Our target is a BRCT domain-containing protein from a flowering plant, with this sequence: MTEGSSPAKTFVGVRFLLLGFDPFDEHQVRSKLVDCGGEDVAYYSPNCTHVIVDKIVYDDPVCVAARNDAKTLVTALWVHHSFDVGLPIDPTSALLEAGDLFH

Our starting binder is an antibody Fv: VH: QVQLKESGPGLVAPSQSLSITCTVSGFSLTDAAINWVRQPPEKGLEWLGMINPSGTKDYNSALKSRLSITKDNSKSQVFLKMNSLQTDDTARYYCAMLTGVYGIAYWGQGTLVTVSA VL: NIMMTQSPSSLAVSAGEKVTMSCKSSQSFLGDVSAYYGMAWYQQKPGQSPKLLIYWGSNRYSGVPDRFTGSGSGTDFTLTINSVQTEDLAVYYCHQFDEDFTFGGGTKLEIK

Predicted starting complex, target first:
């Protein structure tokens, strides 16, 4: 269940990089992050906290970098679910593949 | 479909200010970072700065005191202002889109700015 | 500031030959294992805007022929063209995404 208006602070402290999305999906994901306090950092840097990819590909250079630099590596499901509940969910919850919580 | 086009003054006198407009199409300025890069004649590329989707700006530390980057999302325009021009500021000025992990994938054609008495 | 040094400044080869050019940074990018993610290569043909060839040190951008190969780690990066074509006449720039987004000075490739 979503709130009547999304909390403006769900993604405060999230400095994110979006990768691999088509333009429509990217806009939807970015809008949720930015509207709720997230900051788009535009490129991979020490300031980046979250790498958000369309699909996690284990050996993809950005996924390897994110794991090795201890950045939060998630898909759009994390963004959509966190937006819906009004707080950032546990990134490992994106592994709830048996449930229909989110795409 | 992504296009960027620079429009600038062509000729500028020393000590004056440069103003260049980058007009973009095929994407929203709320979705992409726009970079400014210049290239003096017969020389290499020099990054000047960028403006992020949120409006946050970064500048080349050596030039920061002379640069200002702003944008108007509703007009799809990004603006570069550089103060106190000298003859060694003569260059082709590009605006270009930073695309996530790919780097600077889309470039305008550039506009030549000549600084001469 | 991170300084990027390219070598050689220019070279000339015959079509079909293998070309290797070097880019060295004054220090490593963004931590040890992530040495790639601050590095890109650009091609600039005469009279044209730069064109992205390689991102993250070794990944070819869309539409880039497979004769272009990026490699390296730490501070030492290499662009290789395995069989040079006449349309490869250009200046090649390396570029890093750390402090001040520094470009290398360029390597000019000519075809004899």

The site spans helix residues such as H27, R30, V34, P61, A65 and D69, strand residues L17 and L19, and a loop from G38 to P46. Binder residues are labeled HC for heavy chain or LC for light chain, numbered sequentially along each chain, and unlabeled residues are the target's. All the structures are computed, and the binding outcomes are predictions drawn from them.

At the outset, HC D31 forms a salt bridge with R30, HC M50, HC L98 and LC F101 gather around Y43, and LC W56 lies against Y44, P61, V62 and A65. Each trial mutates the best design so far, which we call the parent.

Trial 1 is HC D31→E + LC N59→I. Computationally, this binder performs comparably to the parent. The longer acid in CDR-H1 keeps the R30 salt bridge, but loses the hydrogen bonds to H27 and R30 and comes near the like-charged E26. In CDR-L2, the isoleucine rests on P61, which the asparagine only grazed. Gains and losses may cancel, and the parent stays.

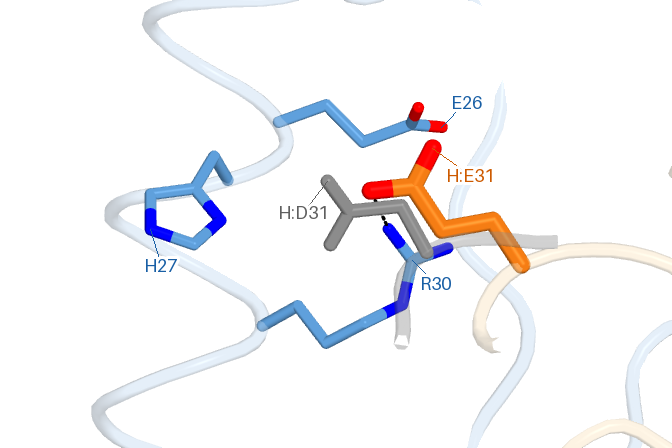
HC D31→E beside E26, H27 and R30, with the old side chain gray, the new one orange and the target's residues blue. Only one of the repeated predictions is pictured each time, with dashes for its possible hydrogen bonds; some don't hold up in repeat predictions, and the text doesn't count them.

Trial 2 is HC N52→Y + LC V33→A + LC G38→L. The predicted effect is stronger binding. In CDR-H2, the tyrosine covers V41 and A42, nonpolar side chains that the asparagine hardly reached. In CDR-L1, the alanine gives up packing on N68 and the leucine brushes Y44. Nearby, LC Y36 takes over A65 from LC Y37, meets Y44 and hydrogen-bonds to D69. We can't divide the credit, and all three mutations enter the new parent.

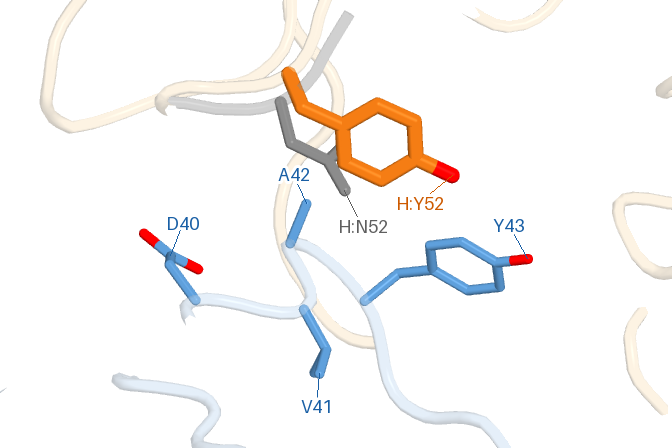
HC N52→Y with target residues D40 through Y43.

Trial 3, LC Y36→F + LC F97→W, is predicted to weaken affinity. Phenylalanine keeps the contacts with Y44 and A65, but has no hydroxyl to offer D69. In CDR-L3, tryptophan sits against Y43 as its predecessor did. Either the lost bond or the added bulk could be responsible, and we keep the parent.

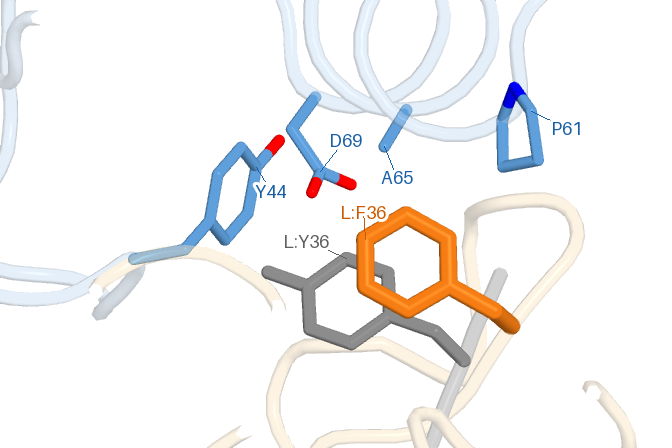
LC Y36→F among Y44, P61, A65 and D69.

In trial 4, HC D31→L + HC Y52→R, modeled engagement of the target wanes sharply. No reliable pose emerges, so we can only reason from what is removed: the acid that paired with R30 and the ring that covered V41 and A42. Both mutations are dropped.

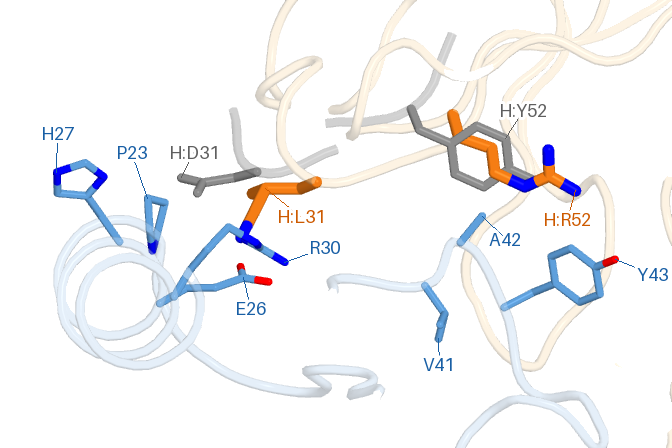
HC D31→L + HC Y52→R, shown with H27, R30, V41, A42 and Y43.

Trial 5 is HC L98→I + LC Y36→V, and predicted binding is improved. The isoleucine in CDR-H3 stays on Y43, and HC G100 gains a backbone hydrogen bond with A42. The valine holds on to A65 but gives up Y44 and the bond to D69, so that bond is evidently dispensable here. Branched side chains may seat these loops better, even though HC Y52 loses A42 and HC D31 nears the acidic D40. This becomes the parent.

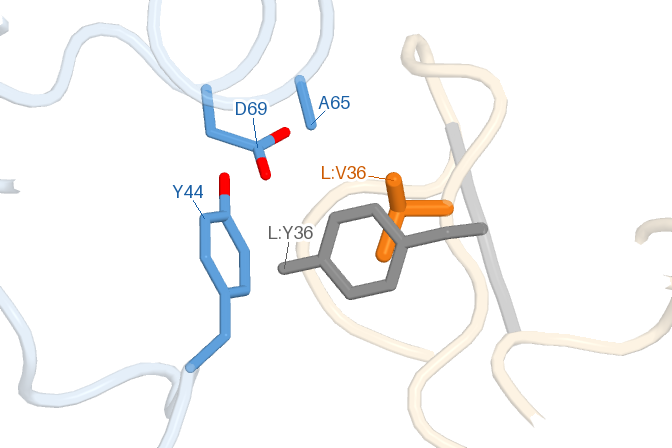
LC Y36→V with Y44, A65 and D69.

In trial 6, with HC Y52→R + LC G31→D + LC F101→W, computed binding comes out much weaker than the parent's. Arginine only skims D40, V41 and Y43, where tyrosine was settled on V41. The aspartate makes glancing contact with P46, and tryptophan remains on Y43. Arginine at HC 52 has now appeared in two large setbacks, which makes it a suspect, though it is never tested alone. The parent stands.

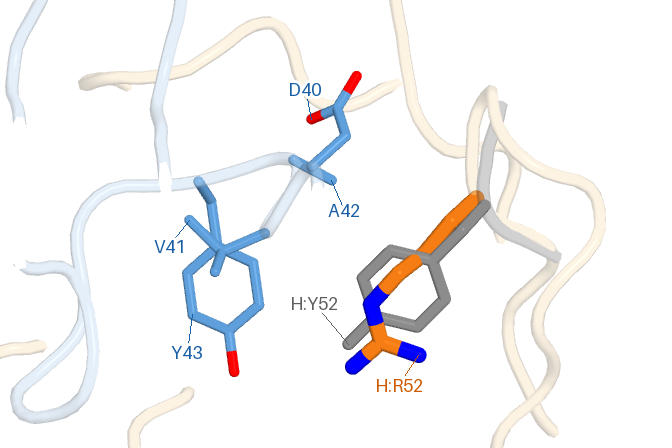
HC Y52→R near D40 through Y43, with the old binder laid onto the new pose.

Trial 7 is a single mutation in CDR-H1, HC A33→S. In the model, it binds far less favorably than the parent. Both side chains make only marginal contact with A42, and HC D31 actually moves clear of E26 and D40, so the contacts don't explain the loss. Perhaps a polar hydroxyl is poorly accommodated here. We keep the alanine.

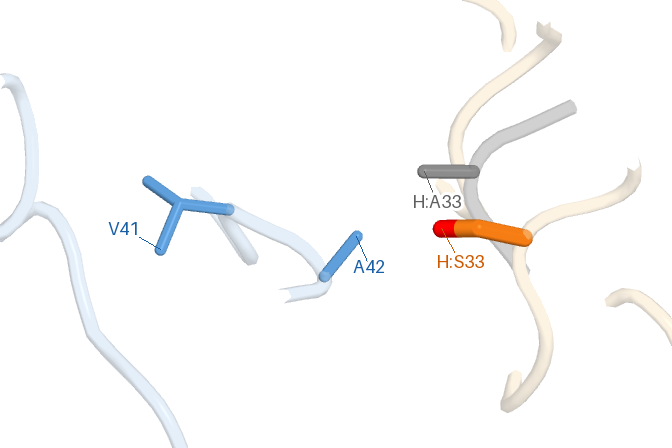
HC A33→S beside V41 and A42.

Trial 8 is HC A32→I + HC P53→G + LC L30→E, and the expected effect is that binding gets weaker. None of the new residues holds a contact with the target. The proline had been lying on D40 and A42, and the leucine on P46, while the alanine was only at the edge of A42. HC Y52 regains A42, but LC D32 approaches the like-charged D69. Lost packing and a floppier CDR-H2 are plausible causes, and the parent is unchanged.

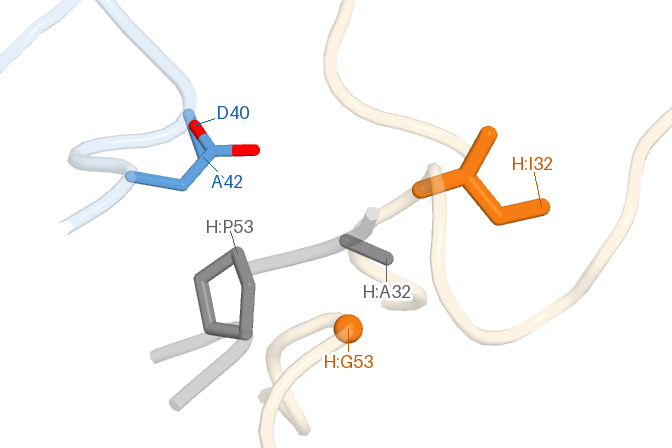
HC P53→G + HC A32→I with D40 and A42.

Trial 9, LC S34→M + LC V36→A, lowers predicted affinity. The serine touched N68 and hydrogen-bonded to D69, whereas methionine lies on Y44 instead. Alanine no longer reaches A65 as valine did. CDR-L1 thus seems to loosen its hold on this helix, and neither mutation is kept.

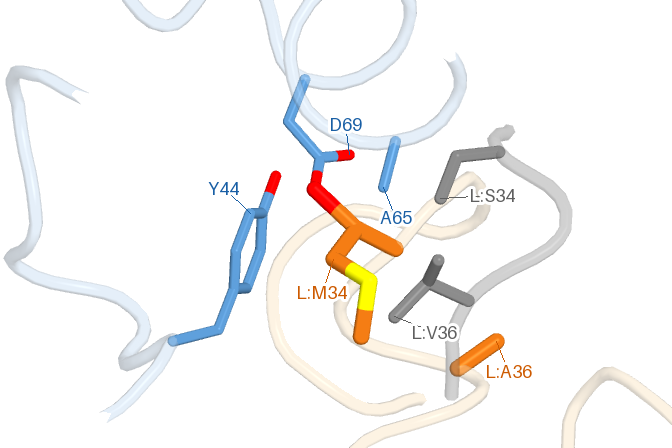
LC S34→M + LC V36→A with Y44, A65 and D69, the old binder laid onto the new pose.

In trial 10, HC I98→F + LC L38→A, computed engagement falls steeply. Phenylalanine still meets Y43, but alanine loses the leucine's contact with P46, and the pose shifts. Fresh contacts from HC D31 to H27 and from LC N59 to P61 don't rescue it. Adding bulk in one place and removing it in another may spoil the fit, so we stay with the parent.

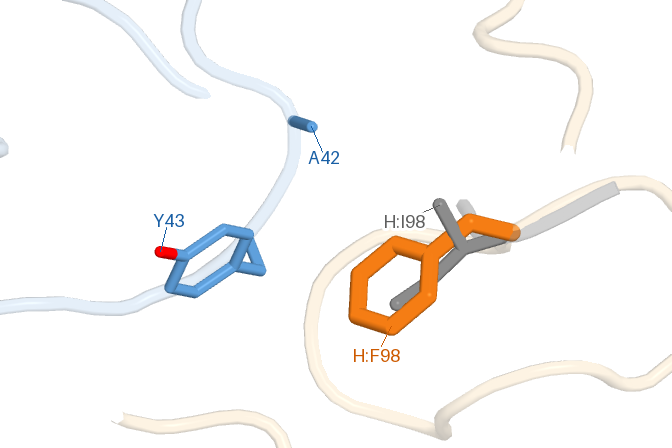
HC I98→F by A42 and Y43, with the old binder laid onto the new pose.

Trial 11 is HC S54→Q, and binding-wise the variant is predicted to be improved. Serine had no lasting contact from this CDR-H2 position. Glutamine reaches V34 and E39 and hydrogen-bonds to the target backbone at G38 and D40. Elsewhere, LC V36 picks up Y44 and HC V101 leaves L19. This mutation stands alone, so it earns the credit, probably by putting an amide within reach of exposed backbone. It joins the parent.

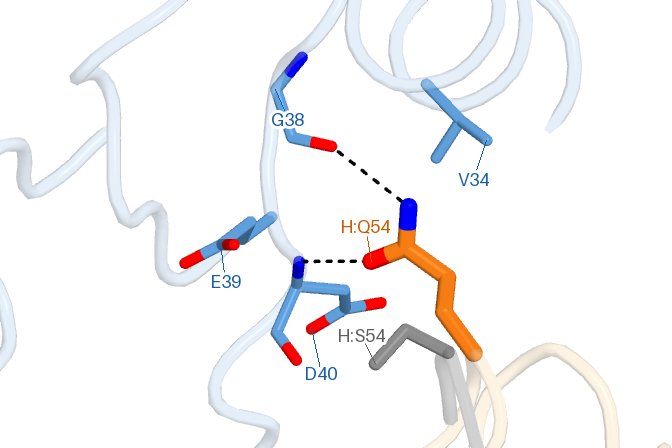
HC S54→Q with target residues V34, G38, E39 and D40.

In trial 12, with HC G100→Q + LC F101→G, modeled binding comes out far weaker. The glycine in CDR-H3 paired with the backbone of A42 and Y44. Glutamine keeps the Y44 bond, lies against L17 and A42, and hydrogen-bonds to D40 and the backbone of L18 and V41. Meanwhile, CDR-L3 loses a ring from Y43. That gap may outweigh the new contacts, or the glutamine may itself be an awkward fit. We discard both.

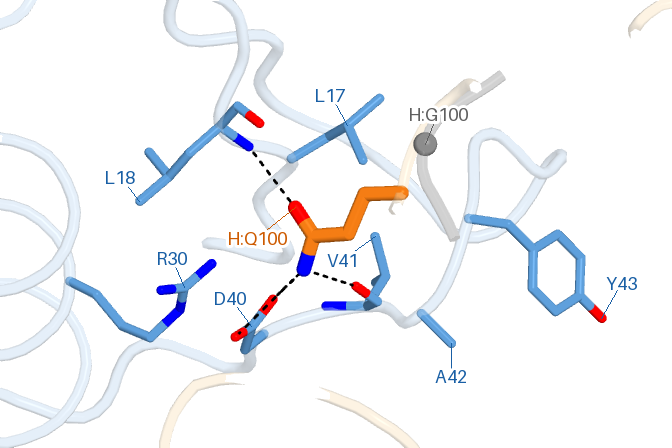
HC G100→Q among L17, L18, R30 and D40 through Y43.

Trial 13 is HC Y102→G + LC D98→F. By computation, this binder compares favorably with the parent. In CDR-L3, phenylalanine settles on P46, which the aspartate scarcely met, and aromatic rings suit proline's nonpolar face. The tyrosine removed from CDR-H3 had no stable target contact, and glycine just brushes Y43. HC M50 now meets Y43, HC Y52 meets A42 and HC D31 bonds to H27, while HC P53 and HC G100 let go of A42. Either mutation could drive the gain, and both are carried forward.

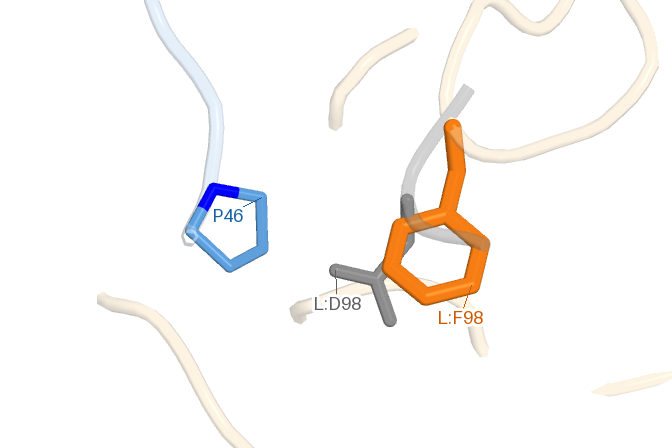
LC D98→F with P46.

Trial 14 is HC A33→L + LC L38→D, and the predicted result is much weaker binding. The new leucine reaches Y43. The aspartate hydrogen-bonds to Y43 and still touches P46, but the Y44 contact is gone, and the binder adopts a different pose. Crowding at HC 33, or a charge in a largely nonpolar patch, could be the cause. The parent remains.

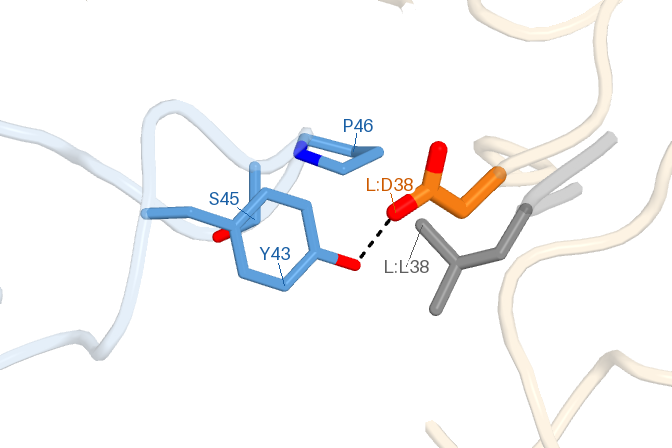
LC L38→D near Y43, S45 and P46, with the old binder laid onto the new pose.

Trial 15, HC G100→P + LC Y55→F, leaves predicted affinity about as it is. Proline preserves the backbone bond with Y44 and adds contact with L17 and L19, while the framework mutation removes only a faint touch on P61. The extra packing brings no clear gain, and the parent is retained.

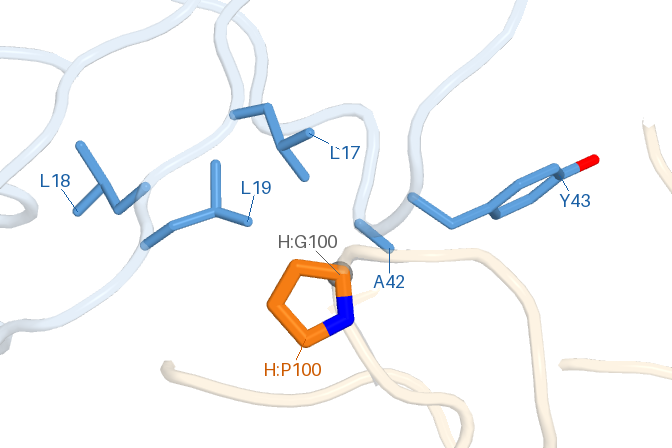
HC G100→P with L17, L18, L19, A42 and Y43.

The best design overall is therefore the one from trial 13: VH: QVQLKESGPGLVAPSQSLSITCTVSGFSLTDAAINWVRQPPEKGLEWLGMIYPQGTKDYNSALKSRLSITKDNSKSQVFLKMNSLQTDDTARYYCAMITGVGGIAYWGQGTLVTVSA VL: NIMMTQSPSSLAVSAGEKVTMSCKSSQSFLGDASAVYLMAWYQQKPGQSPKLLIYWGSNRYSGVPDRFTGSGSGTDFTLTINSVQTEDLAVYYCHQFFEDFTFGGGTKLEIK

It carries HC N52→Y + HC S54→Q + HC L98→I + HC Y102→G + LC V33→A + LC Y36→V + LC G38→L + LC D98→F. Its interface is modeled with confidence, and it is predicted to bind far better than the starting antibody.

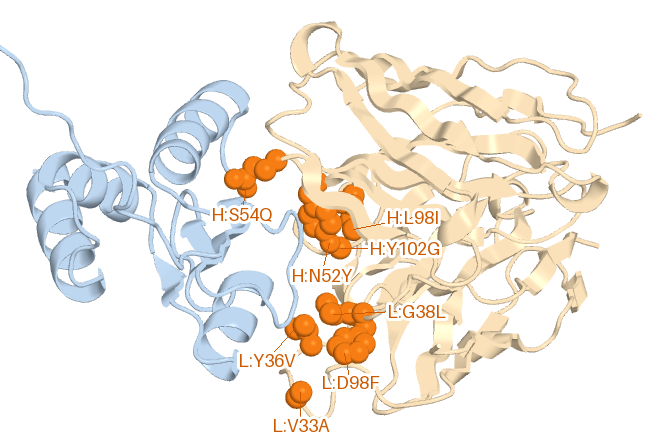
The final complex, with the target pale blue, the binder pale orange and side chains that differ from the start as orange spheres.

So what does this target want? The predictions favor nonpolar and aromatic cover over the loop from V41 to P46. Y43 is surrounded by HC M50, HC Y52, HC I98, LC F97 and LC F101. Y44 and P46 take the branched LC V36 and LC L38 and the ring of LC F98, while LC W56 bridges to the neighboring helix.

Around that core, they favor a few polar anchors: an acid at HC 31 for R30, a small hydrogen-bonding residue at LC 34 for D69, glycine or proline at HC 100 pairing with the Y44 backbone, and, best supported, glutamine at HC 54 for the backbone of G38 and D40.

The clearest thing to avoid is serine in place of HC A33. More tentatively, since these mutations came in groups, the predictions disfavor charge at HC 52 or LC 38, larger rings crowding Y43, and stripping away the side chains at HC 53, LC 36, LC 38 or LC 101.